# Side-chain replacements in an antibody Fv designed against a bacterial antidote protein

The target is a putative plasmid maintenance system antidote protein from bacteria.

Target sequence: MTSKSRNTTTKSTQRRPKLAPVHPGEILKETLDDFGLSMNRLAQEIRVPANRISAIVAGQRAITGETALRLGRYFGTTPAYWMNMQARYDLETARDEWEFRIESEIRPRSAA

Starting Fv, numbered sequentially along each chain: VH: QITLKESGPTLVKPTQTLTLTCTFSGFRPFNLLQFLSWIRQPPGKALEWLASITLHGMKEYNPSLKSRLTVTKDTSKNQVVLTMTNMDPVDTATYYCARIRKQVFYYWGQGTLVTVSS VL: DIQMTQSPSSLSTSVGDRVTITCRASQDISKYLAWYQQKPGKAPKLLIYDATTLQSGVASRFSGSGSGTDFTFTISSLQPEDVATYFCQQYYSDSRTFGQGTKLEIK

All structures and effects on binding below are computational predictions rather than measurements.

## 1. Heavy H56F/M58K

The starting design is the first template. In its CDR-H2, heavy His56 rests against target Thr77, and heavy Met58 against target Phe35 and Phe75. Predicted binding after H56F/M58K is greatly reduced. No reliable pose emerges, but a charged lysine plausibly suits two aromatic rings less well than methionine does. Either replacement could be responsible.

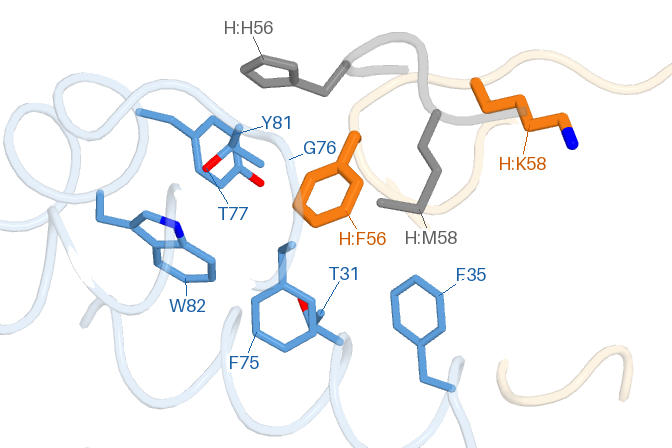
Heavy H56F/M58K near target Phe35, Phe75 and Thr77, with old side chains gray, new ones orange and target residues blue. Here and below, any dashes link polar atoms that lie close in one sampled model; the text goes by what most predictions agree on, which may be fewer bonds.

## 2. Heavy F30E/H56T

Heavy Phe30, in CDR-H1, lies against the helical target residues Met85 and Arg88, while heavy His56 meets target Thr77. F30E/H56T is predicted to be highly unfavorable for binding. The new contacts are uncertain. Although glutamate could pair with the arginine, it probably cannot replace the ring's broad packing surface.

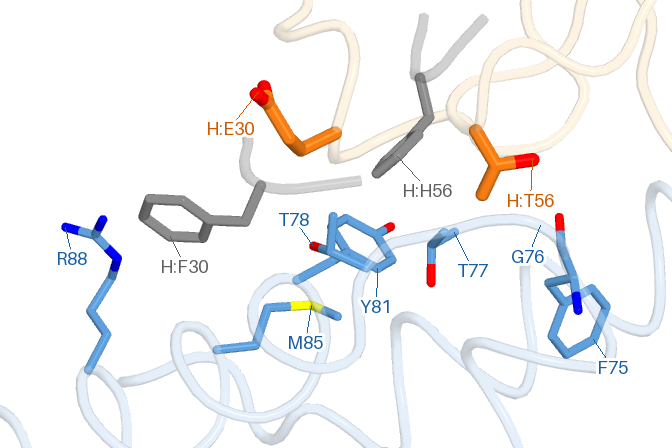
Heavy F30E/H56T laid onto the template's pose, near target Thr77, Met85 and Arg88.

## 3. Heavy T54M/M58A

In CDR-H2, heavy Thr54 only grazes target Phe35, whereas heavy Met58 covers target Phe35 and Phe75. With T54M/M58A, affinity is expected to fall sharply. The variant cannot be placed with confidence. Alanine may leave the rings uncovered, and a methionine at heavy position 54 apparently does not compensate.

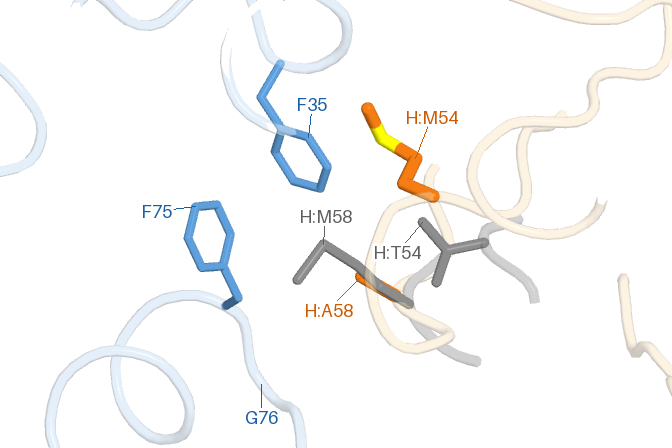
Heavy T54M/M58A laid onto the template's pose, near target Phe35 and Phe75.

## 4. Heavy L32I/R101E

Heavy Leu32, in CDR-H1, holds target Tyr81 through packing and a backbone hydrogen bond. Heavy Arg101, in CDR-H3, brushes target Asp34. With L32I/R101E, the modelled binder grips the target far less well. Its pose is unresolved. Isoleucine's branching near the backbone could disturb the hydrogen bond, and glutamate could repel the aspartate.

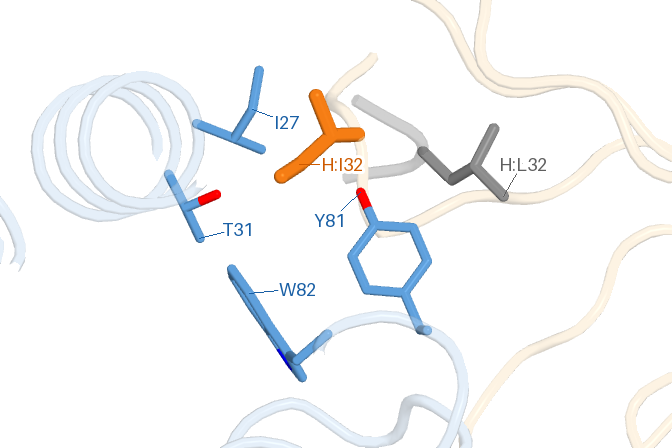
Heavy L32I near target Tyr81 and Trp82.

## 5. Heavy Q103Y

Heavy Gln103, in CDR-H3, lies over target Phe35 and Gly36, where a helix gives way to a loop. Computed binding after Q103Y is much weaker. There is no dependable pose to inspect, but this single replacement suggests that a bulky, rigid ring fits poorly where flexible glutamine sits.

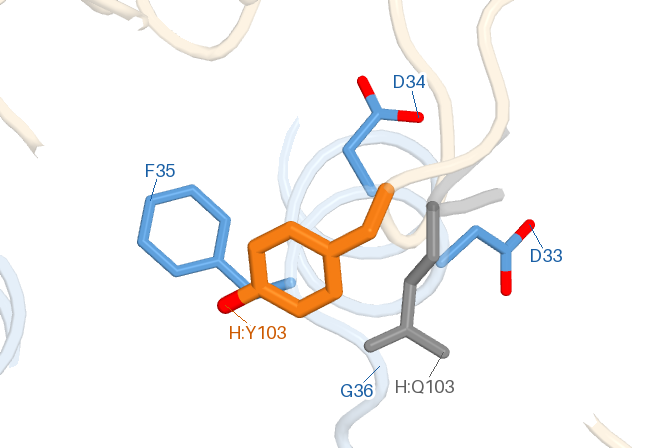
Heavy Q103Y laid onto the template's pose, near target Phe35 and Gly36.

## 6. Heavy R101Y

This variant replaces only heavy Arg101, which makes glancing contact with target Asp34. R101Y is predicted to be strongly unfavorable for binding, and it yields no trustworthy pose. So light a contact does not explain so large a loss, although the ring might crowd CDR-H3.

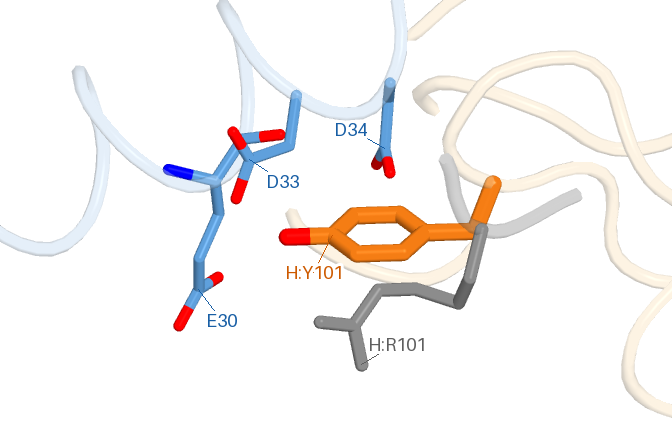
Heavy R101Y laid onto the template's pose, near target Glu30, Asp33 and Asp34.

## 7. Heavy F30Q/L33Q

Heavy Phe30 contacts target Met85 and Arg88. Heavy Leu33, also in CDR-H1, nestles among target Thr31, Phe35, Phe75, Thr77 and Trp82. With F30Q/L33Q, affinity is expected to drop steeply. The new contacts cannot be assigned, but polar amides are probably poor substitutes for these hydrophobic side chains, particularly in a largely aromatic pocket.

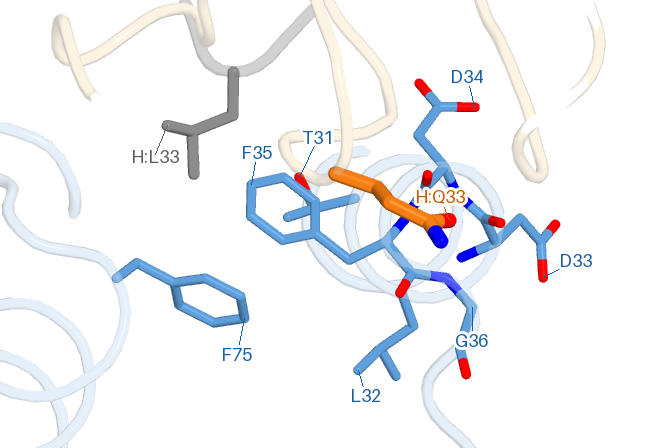
Heavy L33Q laid onto the template's pose, near target Thr31, Phe35 and Phe75.

## 8. Heavy L33F/H56L

Heavy Leu33 occupies that pocket and shares target Thr77 with heavy His56. With L33F/H56L, the binder is predicted to grip less well, though the loss is smaller than in the preceding variants. The pose is again uncertain. Phenylalanine stays hydrophobic but may be too large, while leucine lacks histidine's hydrogen-bonding groups.

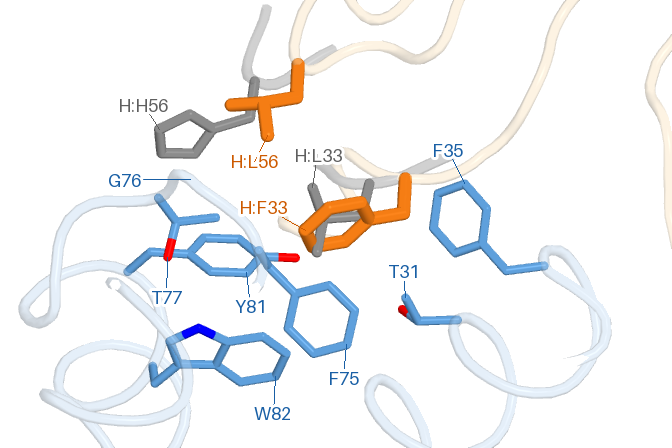
Heavy L33F/H56L near target Phe35, Phe75, Thr77 and Trp82.

## 9. Heavy N31F/K102N

Heavy Asn31, in CDR-H1, touches target Ile27 and hydrogen-bonds to target Glu30. Heavy Lys102, in CDR-H3, makes a backbone hydrogen bond to target Asp34. Predicted binding after N31F/K102N is severely reduced, with no well-defined pose. Phenylalanine cannot keep asparagine's hydrogen bond, and losing lysine removes a positive charge near acidic target residues. Either may matter.

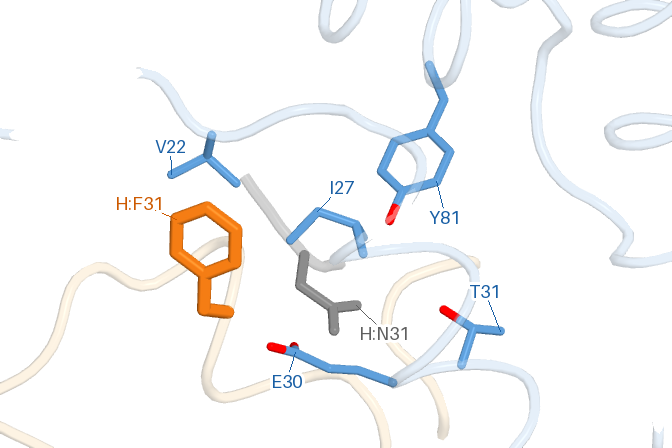
Heavy N31F laid onto the template's pose, near target Ile27 and Glu30.

## 10. Heavy F35I/R101E

Heavy Phe35, in CDR-H1, leans on the target's own Phe35, and heavy Arg101 skims target Asp34. F35I/R101E is predicted to be favorable for binding, and the variant becomes the template. Heavy Ile35 contacts both target Asp34 and Phe35, while heavy Glu101 hardly reaches that aspartate. The smaller hydrophobic residue may fit the end of the helix better. Because glutamate is tolerated here, L32I becomes the likelier cause of the loss in variant 4.

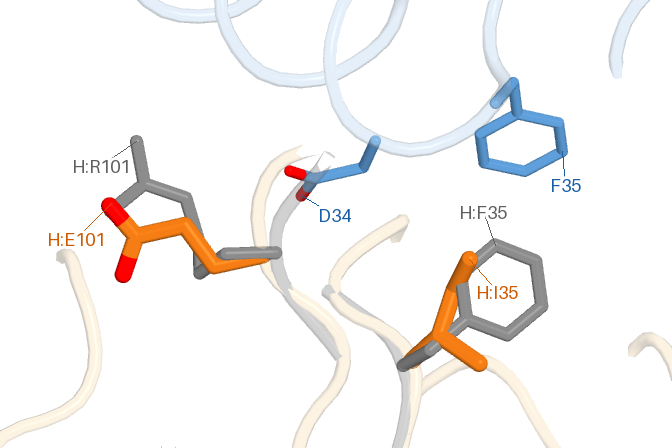
Heavy F35I/R101E near target Asp34 and Phe35.

## 11. Heavy F30D/Q103A

In the new template, heavy Phe30 touches target Met85 and Arg88 and makes a backbone hydrogen bond to target Tyr81. Heavy Gln103 rests on target Gly36. With F30D/Q103A, affinity is expected to decrease greatly. No reliable pose results, but both shorter side chains probably give up packing. All three variants that put a polar residue at heavy position 30 fare badly, although none isolates it.

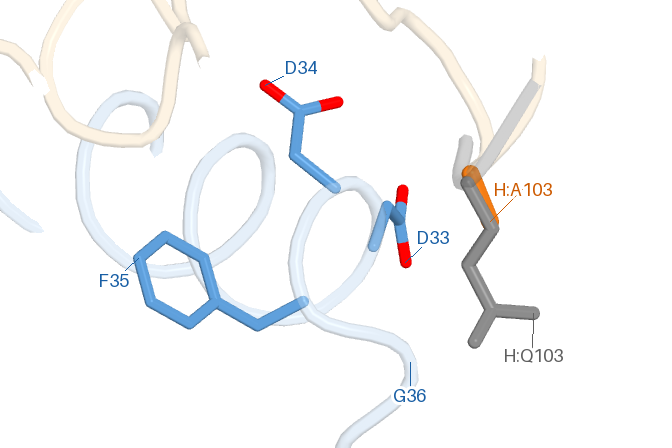
Heavy Q103A laid onto the template's pose, near target Phe35 and Gly36.

## 12. Heavy E101R

Heavy Glu101, in marginal contact with target Asp34, returns to arginine. With E101R, the modelled binder grips the target better, and this variant becomes the template. Heavy Arg101 now lies against target Asp34 and forms a salt bridge with it, so complementary charge is the likely reason. The template now differs from the start only by heavy F35I, which shows that this replacement is favorable by itself in the predictions.

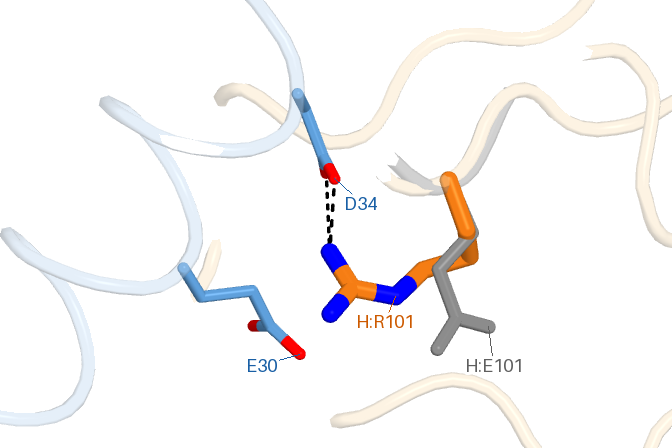
Heavy E101R near target Glu30 and Asp34.

## 13. Heavy R28H/L33V

Heavy Arg28, in CDR-H1, forms a salt bridge with target Glu26 and touches target Ile27. Heavy Leu33 contacts target Thr31, Phe75, Thr77 and Trp82. Computed binding after R28H/L33V is greatly reduced.

Heavy His28 meets target Val22 and Ile27 but makes no salt bridge, and heavy Val33 reaches only target Thr31. Heavy Phe30 regains its backbone hydrogen bond to target Tyr81, which apparently cannot offset the lost ion pair and underfilled pocket.

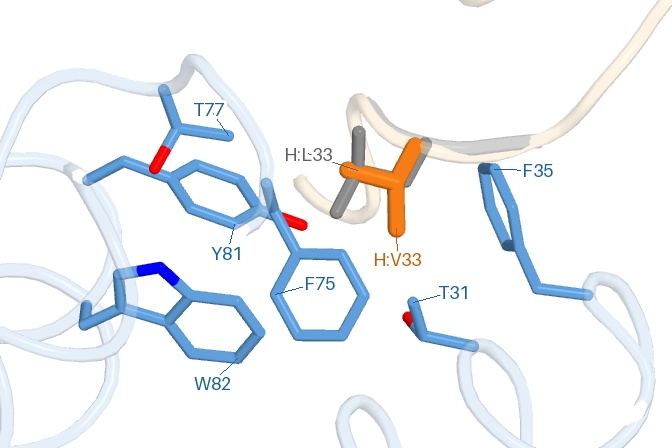
Heavy L33V near target Thr31, Phe75, Thr77 and Trp82.

## 14. Heavy E60W/light D94S

Neither heavy Glu60, in CDR-H2, nor light Asp94, in CDR-L3, contacts the target consistently. E60W/D94S is predicted to be favorable for binding, and both replacements enter the template. The new residues also lack stable target contacts, so direct interactions do not explain the gain. Removing two negative charges may ease approach to an acidic site, or the loops may settle differently.

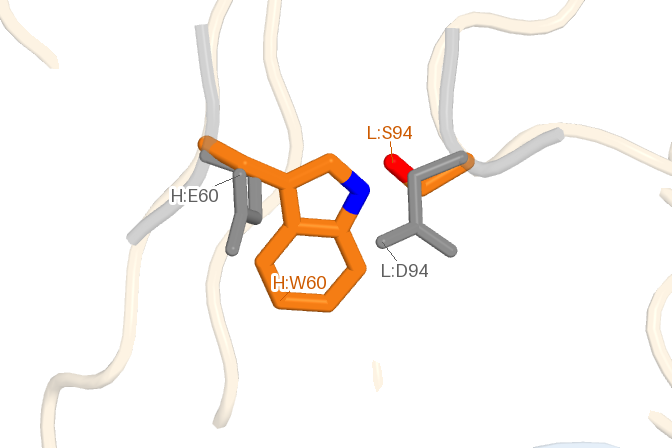
Heavy E60W and light D94S, with no target residue near enough to be drawn.

## 15. Heavy Q103G

Heavy Gln103 sits against target Phe35 and Gly36 in this template. With Q103G, affinity is expected to decrease, so the template is retained. Heavy Gly103 only grazes target Asp33 and Asp34, and heavy Phe30 loses its packing against target Val22, Ile27 and Met85. This change in another loop suggests that glutamine helps set the orientation of the whole binder.

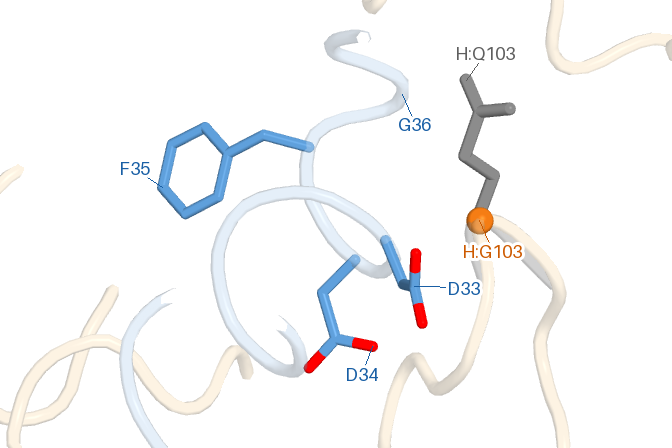
Heavy Q103G near target Asp33, Asp34, Phe35 and Gly36.

## The best design and what the target favors

Variant 14 is the best of the series. It carries heavy F35I/E60W and light D94S, and its predicted binding is far better than that of the start, with a confidently modelled interface.

Final sequence: VH: QITLKESGPTLVKPTQTLTLTCTFSGFRPFNLLQILSWIRQPPGKALEWLASITLHGMKWYNPSLKSRLTVTKDTSKNQVVLTMTNMDPVDTATYYCARIRKQVFYYWGQGTLVTVSS VL: DIQMTQSPSSLSTSVGDRVTITCRASQDISKYLAWYQQKPGKAPKLLIYDATTLQSGVASRFSGSGSGTDFTFTISSLQPEDVATYFCQQYYSSSRTFGQGTKLEIK

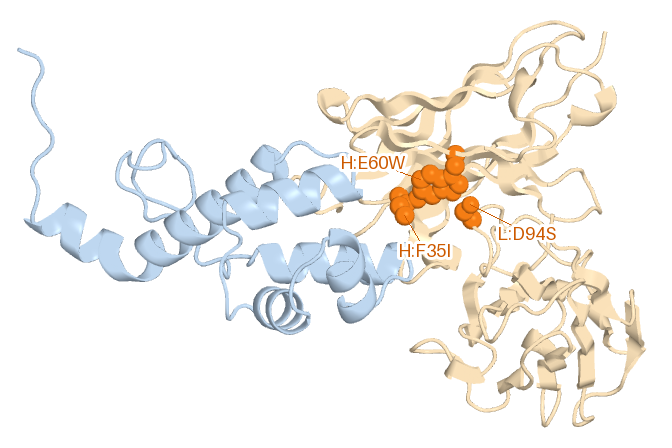
The final complex, with the target pale blue, the binder pale orange and the side chains that differ from the start as orange spheres.

The predictions favor a hydrophobic core supplied by the heavy chain. Heavy Leu33 fills the pocket formed by target Thr31, Phe75, Thr77 and Trp82, while aromatic heavy Phe30 covers target Val22, Ile27, Met85 and Arg88. Heavy Leu32 holds target Tyr81. Heavy Met58 and Ile35 both meet target Phe35, with isoleucine preferred to the original phenylalanine.

Around this core, the predictions favor positive charges and hydrogen-bonding groups. Heavy Arg28 pairs with target Glu26 and Glu30, and heavy Arg101 with target Asp34, which also accepts a backbone hydrogen bond from heavy Lys102. Heavy Asn31 bonds to target Glu30 and Tyr81, and heavy His56 to the backbone of target Phe75 and Gly76. Medium-sized, flexible heavy Gln103 suits target Phe35 and Gly36. Away from the contacts, heavy Trp60 and light Ser94 are supported only as a pair.

The clearest choices to avoid are tyrosine or glycine at heavy position 103, and tyrosine or glutamate in place of heavy Arg101. With less certainty, because the replacements come in pairs, the predictions also disfavor polar residues at heavy positions 30 and 33, resizing heavy Leu33, isoleucine at heavy position 32, and shortening or charging heavy Met58.